# Mutating a nanobody against toxin YoeB

The target is toxin YoeB from Streptomyces coelicolor.

Target sequence: MRITFTSHGWEDYVHWAESDRKVTKRINRLIADIARDPFKGVGKPEPLKGDLSGYWSRRIDDTHRLVYKPTDDQLVIVQARYHY

Starting nanobody (each chain is numbered sequentially): EVQLLESGGGEVQPGGSLRLSCAASGFTFSKSIMSWYRQAPGKQREWVSTISSSGKTYYAESVKGRFTISRDNAKNTLYLQMSSLRAEDTAVYYCAKYPDSSGSTYPLDGDNNYWGQGTLVTVKP

Backbone model:
Amino acid sequence: MRITFTSHGWEDYVHWAESDRKVTKRINRLIADIARDPFKGVGKPEPLKGDLSGYWSRRIDDTHRLVYKPTDDQLVIVQARYHY
Amino acid sequence: EVQLLESGGGEVQPGGSLRLSCAASGFTFSKSIMSWYRQAPGKQREWVSTISSSGKTYYAESVKGRFTISRDNAKNTLYLQMSSLRAEDTAVYYCAKYPDSSGSTYPLDGDNNYWGQGTLVTVKP
Repeated sequence: MRITFTSHGWEDYVHWAESDRKVTKRINRLIADIARDPFKGVGKPEPLKGDLSGYWSRRIDDTHRLVYKPTDDQLVIVQARYHY
Repeated sequence: EVQLLESGGGEVQPGGSLRLSCAASGFTFSKSIMSWYRQAPGKQREWVSTISSSGKTYYAESVKGRFTISRDNAKNTLYLQMSSLRAEDTAVYYCAKYPDSSGSTYPLDGDNNYWGQGTLVTVKP
């Protein structure tokens, strides 16, 4: 499965990679688990509602969420910082 | 062109059952992730159930044990068998297809799923 970052998702990822190794490791673990199963797993997978239908989130910590969209043949990471 | 056409909605008593269907065309149905969503009056559209291309199924907690998603790849049709219906299940039900990212370099500006027109399910008191 291909992992694709949007520009915003990549900016968030780079922020963590440069500033917080523990958060980066958590995000990497979440991405690996999403790639295994986008709809079940660690970090309390939740489907988003309304205009964000089709997006899912997993918890990075109390403040931050990893937001992603499964597609037929890739996983798109759209946000990895703050709440949506 | 992706087309999704829901049917099978109607009125039902509490505790009753309905089967929804979604006829799909314009894409390789057997390779697609397919979902059901619903929108009750005055509420946001919410996820109900998903079936992967390999047939693995997933359910929102509010419907788990009562609804069954299935697919017939030979007929290009998605189903939702609903049982033990409750008043809170009253909604317009939408068939949805996740986007095909093959050939796409950059999806994403908001909601980019494909949606059917919806079919109304009313659970009467």

All structures and outcomes here come from computational predictions of the interface, not from measurements.

## Round 1: L108F+D111A

L108F+D111A leaves predicted binding about where it was. Binder L108, in CDR3, rests against target T6, Y55, V76 and V78, whereas F108 only grazes S7. Binder position 111 makes little contact as either residue. Gains elsewhere, including a hydrogen bond from binder S101 to target R2, may offset the lost packing. The start remains the working design.

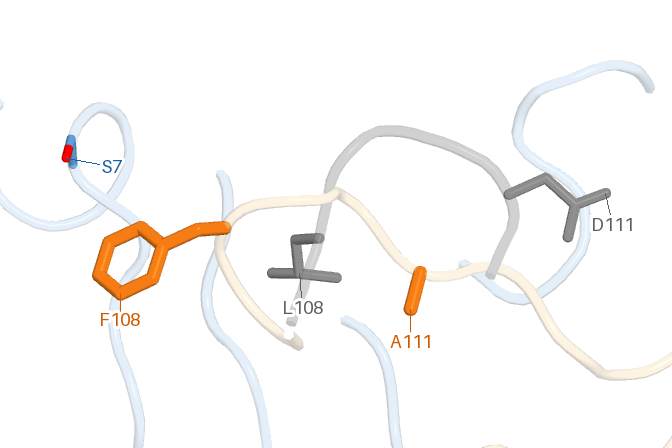
L108F+D111A near target S7, with old side chains gray, new ones orange and target residues blue. In every panel, a dashed line is a polar contact in that particular model; the discussion ignores those that don't recur across predictions.

## Round 2: S32Y+Y58W

The S32Y+Y58W variant is predicted to bind far worse. Beforehand, binder S32 in CDR1 hydrogen-bonds to target D72, while Y58 in CDR2 hydrogen-bonds to target D37 and lies against D37, F39 and K40. The variant cannot be placed reliably, so its contacts are unknown. Either larger side chain might fit poorly, and both are dropped.

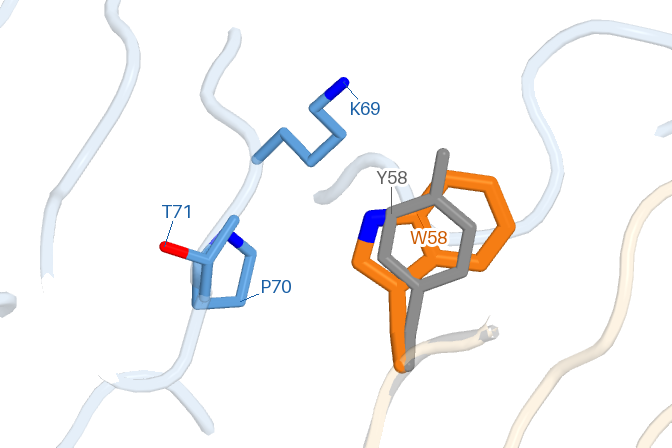
Y58W, with target K69, P70 and T71.

## Round 3: D100S+L108F

Modeling suggests that, upon D100S+L108F, the binder gains affinity. In CDR3, D100 holds a negative charge close to target D72, whereas neutral S100 just brushes T71, D72 and D73. Binder F108 keeps target Y55 and V78, trading T6 and V76 for V67. Relief of charge repulsion is a plausible reason, although neither mutation is tested alone. Both enter the working design.

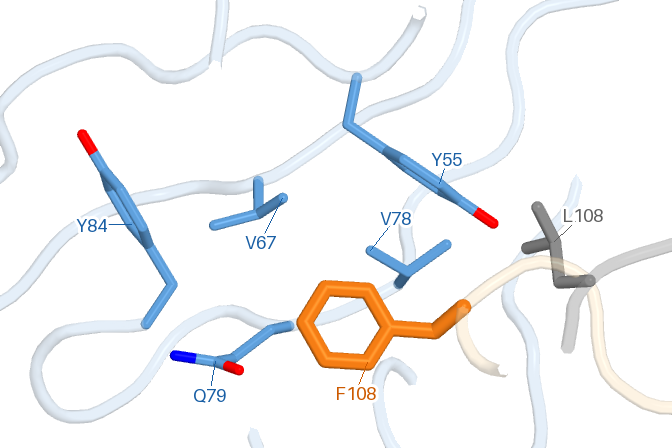
L108F, with target Y55, V67, V78, Q79 and Y84.

## Round 4: G110V

The G110V variant is expected to bind more weakly than the working design. Binder G110, in CDR3, lightly touches target D51 and Y55; valine only skims K69, and the pose shifts. Glycine may permit a loop shape that branched valine resists, and it stays.

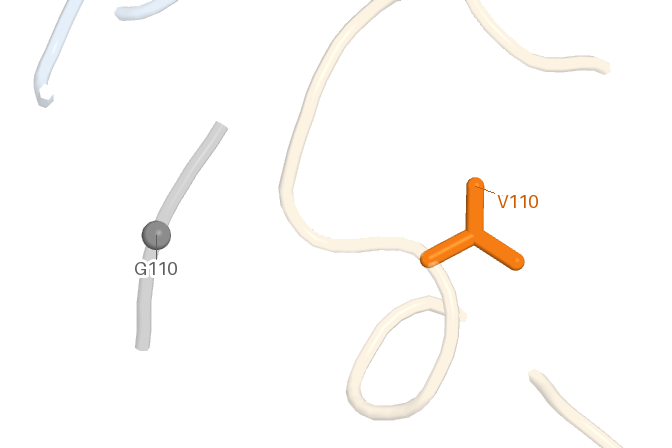
G110V, with no target residue close enough to draw.

## Round 5: S32Y+T50I

With S32Y+T50I, the modeled association deteriorates sharply. Binder position 32 has only marginal contact with target D72 before and after. In CDR2, I50 keeps threonine's contact with target F39 and adds W56. However, hydrogen bonds vanish between the binder's I33 backbone and target D72, and between binder R45 and target S53. Extra bulk at either site may unsettle its neighbors. Neither mutation is kept.

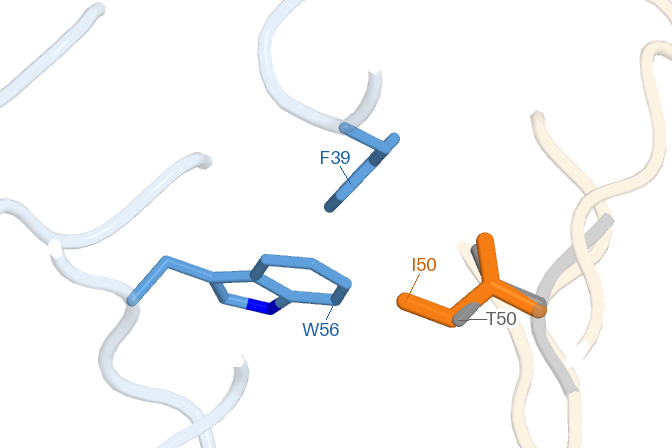
T50I, with target F39 and W56.

## Round 6: K56S+F108L+N113L

Predicted binding after K56S+F108L+N113L remains comparable. In CDR2, K56S gives up a salt bridge to target D37. In CDR3, L108 covers the same target residues as phenylalanine plus L52, while N113L exchanges a hydrogen bond to target K69 for packing against S53 and G54. Gains and losses may cancel, and the working design stands.

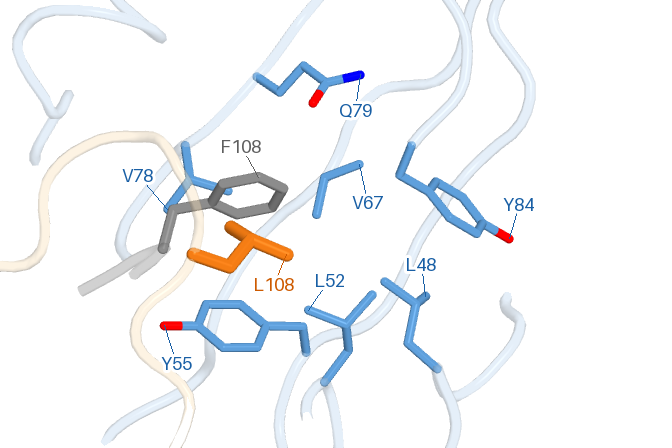
F108L, with target residues including L52, Y55, V67 and V78.

## Round 7: I33M

I33M impairs predicted binding. Binder I33, in CDR1, sits against target F39 and bonds to D72 through its backbone. Methionine preserves both contacts and reaches target P70 and T71, but the salt bridge from binder K97 to target D72 is lost. That charge pair may be worth more than the added packing. I33 is retained.

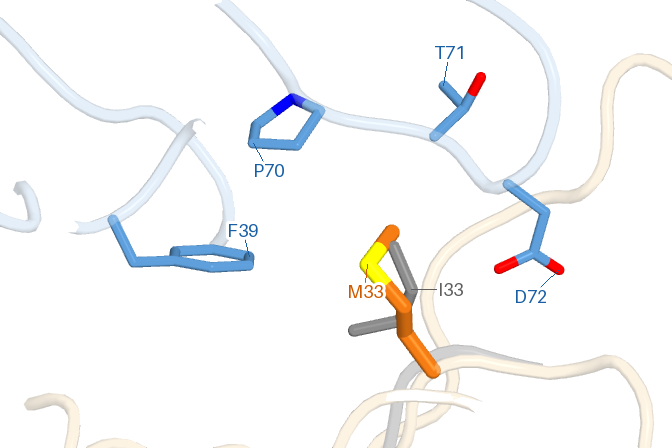
I33M, with target F39, P70, T71 and D72.

## Round 8: F108P

The F108P variant binds about as well in the model. Binder F108 lies against target Y55, V67 and V78, while proline finds no lasting contact. Binder Y106 now meets target Y55, suggesting that CDR3 can rearrange to compensate. The working design keeps F108.

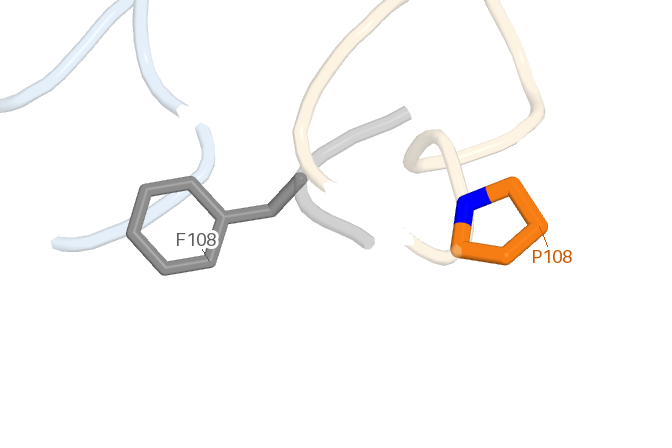
F108P, with no target residue near enough to show.

## Round 9: Y98E+P99I+N112G

Modeling suggests that, upon Y98E+P99I+N112G, the binder probably loses affinity. In CDR3, Y98 contacts target F39, G54 and P70 and hydrogen-bonds to W56; glutamate replaces all this with a salt bridge to K69. P99I swaps a backbone bond to target D72 for one to K69, and binder position 112 remains peripheral. Losing the aromatic ring could be costly, but the effects cannot be separated. None is carried forward.

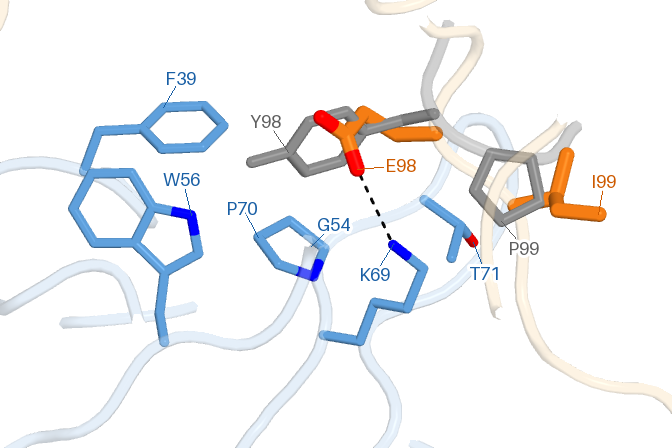
Y98E+P99I, with target F39, G54, W56, K69, P70 and T71.

## Round 10: S52P+D111A+N113L

The S52P+D111A+N113L variant is expected to bind more strongly than the working design. Binder L113 again settles against target S53 and G54 in place of asparagine's bond to K69. D111A loses a backbone bond to target D51 but removes a negative charge near it. Binder position 52 has no stable contact either way, though proline may stiffen CDR2. Binder I33 also gains packing against target P70 and T71. Any of the three mutations could contribute, and all join the working design.

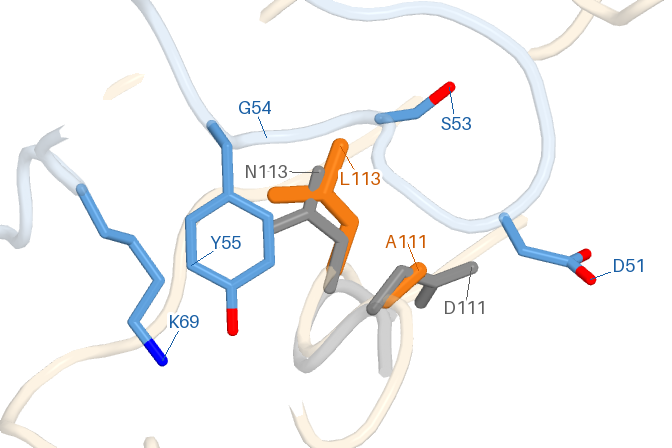
D111A+N113L, with target D51, S53, G54, Y55 and K69.

## Round 11: P99E+G103D

With P99E+G103D, the computed association seems to deteriorate. Binder E99 retains the backbone bond to target D72 and turns proline's packing against K69 into a salt bridge. G103D, also in CDR3, loses a faint contact with that lysine. The contacts do not explain the decline, though replacing proline and glycine may alter the loop's preferred shape. The pair is set aside.

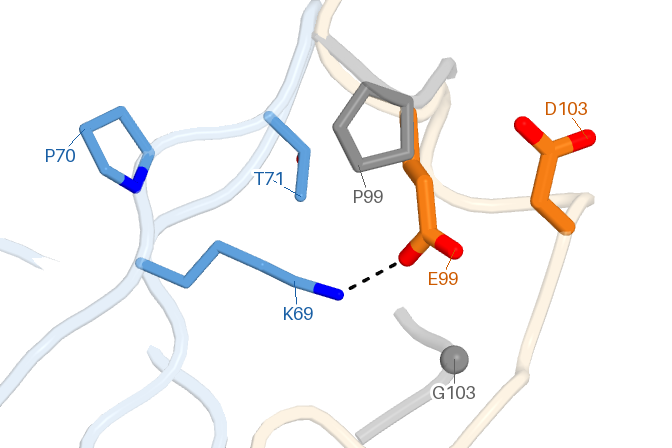
P99E+G103D, with target K69, P70 and T71.

## Round 12: Y98F

Predicted binding after Y98F weakens. The binder's ring still lies against target G54 and P70, but without its hydroxyl it cannot hydrogen-bond to W56. This single mutation suggests that the bond matters, so tyrosine stays.

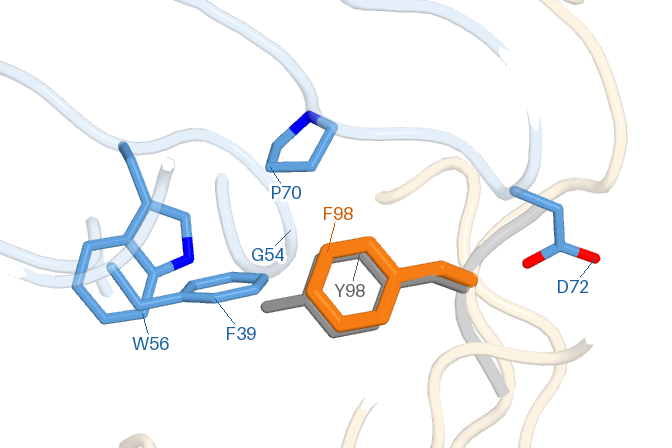
Y98F, with target F39, G54, W56, P70 and D72.

## Round 13: L113H

L113H greatly impairs predicted binding. Histidine touches target S53 and G54 as leucine does, but the binder's framework loses the Y37 hydrogen bond to target G54 and the Q44 contact with target G50. A rigid, polar ring may fit this spot poorly and disturb the framework's seating. L113 is kept.

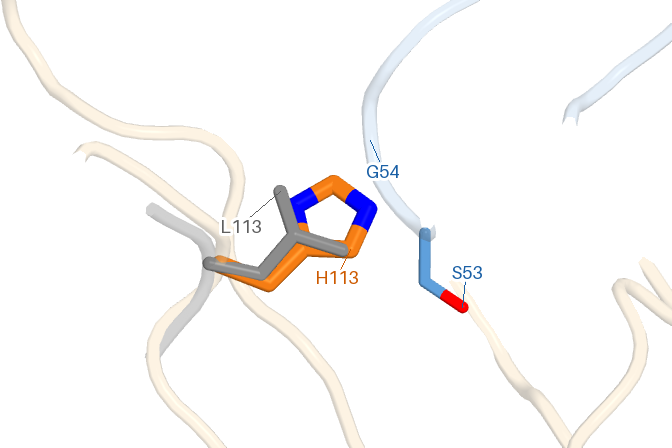
L113H, with target S53 and G54.

## Round 14: T50N+S100N

The T50N+S100N variant probably binds worse in the model. Binder N50 contacts target F39 as threonine does, and N100, like serine, only grazes target D72 and D73. These contacts explain little, though packing is lost elsewhere, including binder I33 against target P70. The working design is unchanged.

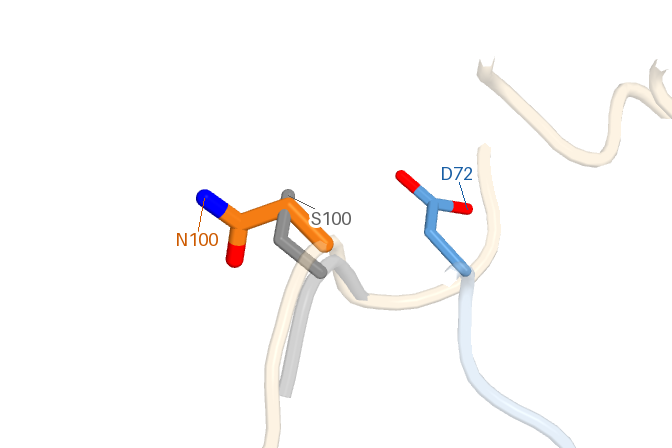
S100N, with target D72.

## Round 15: Y106D

Modeling suggests that, upon Y106D, the binder gains a little affinity. In CDR3, Y106 has no persistent contact, and aspartate merely brushes target Y55. Binder S100 gains backbone hydrogen bonds to target D72 and D73, while binder F108 loses its packing against target Y55 and V78. The small benefit may therefore be indirect, through a resettled loop. Y106D enters the working design.

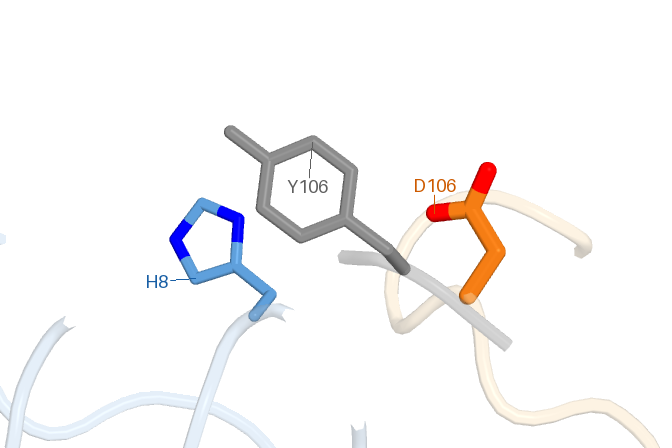
Y106D, with target H8.

## Round 16: S100N

The S100N variant is expected to bind on par with the working design. The binder's backbone here keeps its bond to target D73 and switches from D72 to T71. Bonding through the backbone may explain why either neutral side chain serves. This casts suspicion on T50N in round 14, although the background differs. S100 stays.

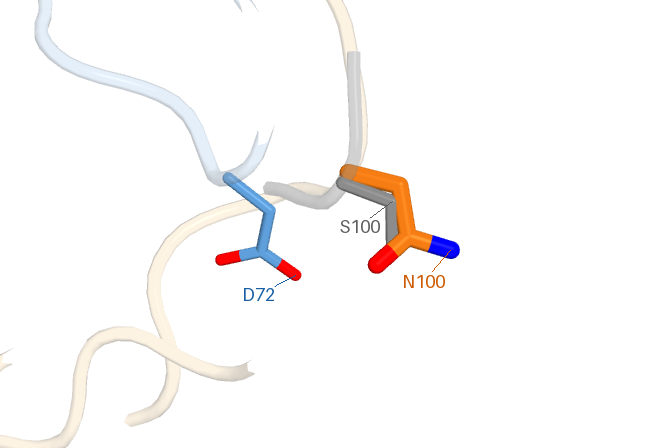
S100N beside target D72.

## The final design

The best design comes from round 15 and carries S52P+D100S+Y106D+L108F+D111A+N113L. It is predicted to bind far better than the start, with a confidently modeled interface.

Final sequence: EVQLLESGGGEVQPGGSLRLSCAASGFTFSKSIMSWYRQAPGKQREWVSTIPSSGKTYYAESVKGRFTISRDNAKNTLYLQMSSLRAEDTAVYYCAKYPSSSGSTDPFDGANLYWGQGTLVTVKP

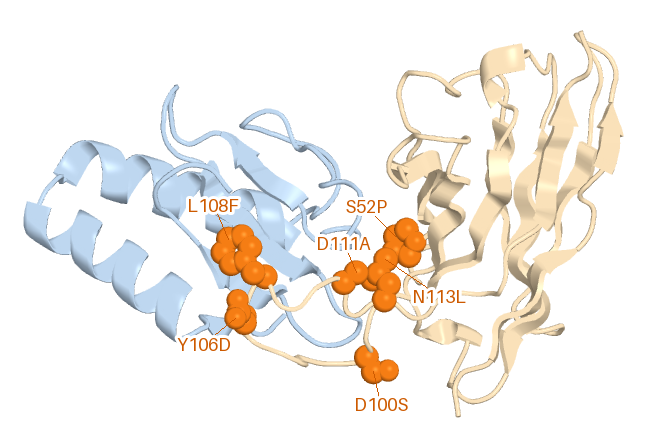
The final complex, with the target pale blue, the binder pale orange and side chains that differ from the start as orange spheres.

## What this target wants

The predictions favor nonpolar and aromatic coverage of target F39, W56 and P70, supplied by binder I33, W47, T50, Y58 and Y98, with the Y98 hydroxyl bonding to target W56. At target S53 and G54, they favor leucine at binder position 113 alongside framework Y37 and W115. The target's acidic D72 and D73 suit a positive binder K97, backbone bonds from positions 33, 99 and 100, and apparently a neutral side chain at 100. Binder position 108 is comparatively tolerant.

The predictions disfavor I33M, Y98F, G110V and especially L113H in the binder. Both pairs containing S32Y fare very poorly, and P99E+G103D also loses ground, although no single member can be blamed. Extra packing or a new salt bridge does not by itself improve predicted binding, so the safer course is to preserve the existing polar contacts and keep negative charge away from target D72.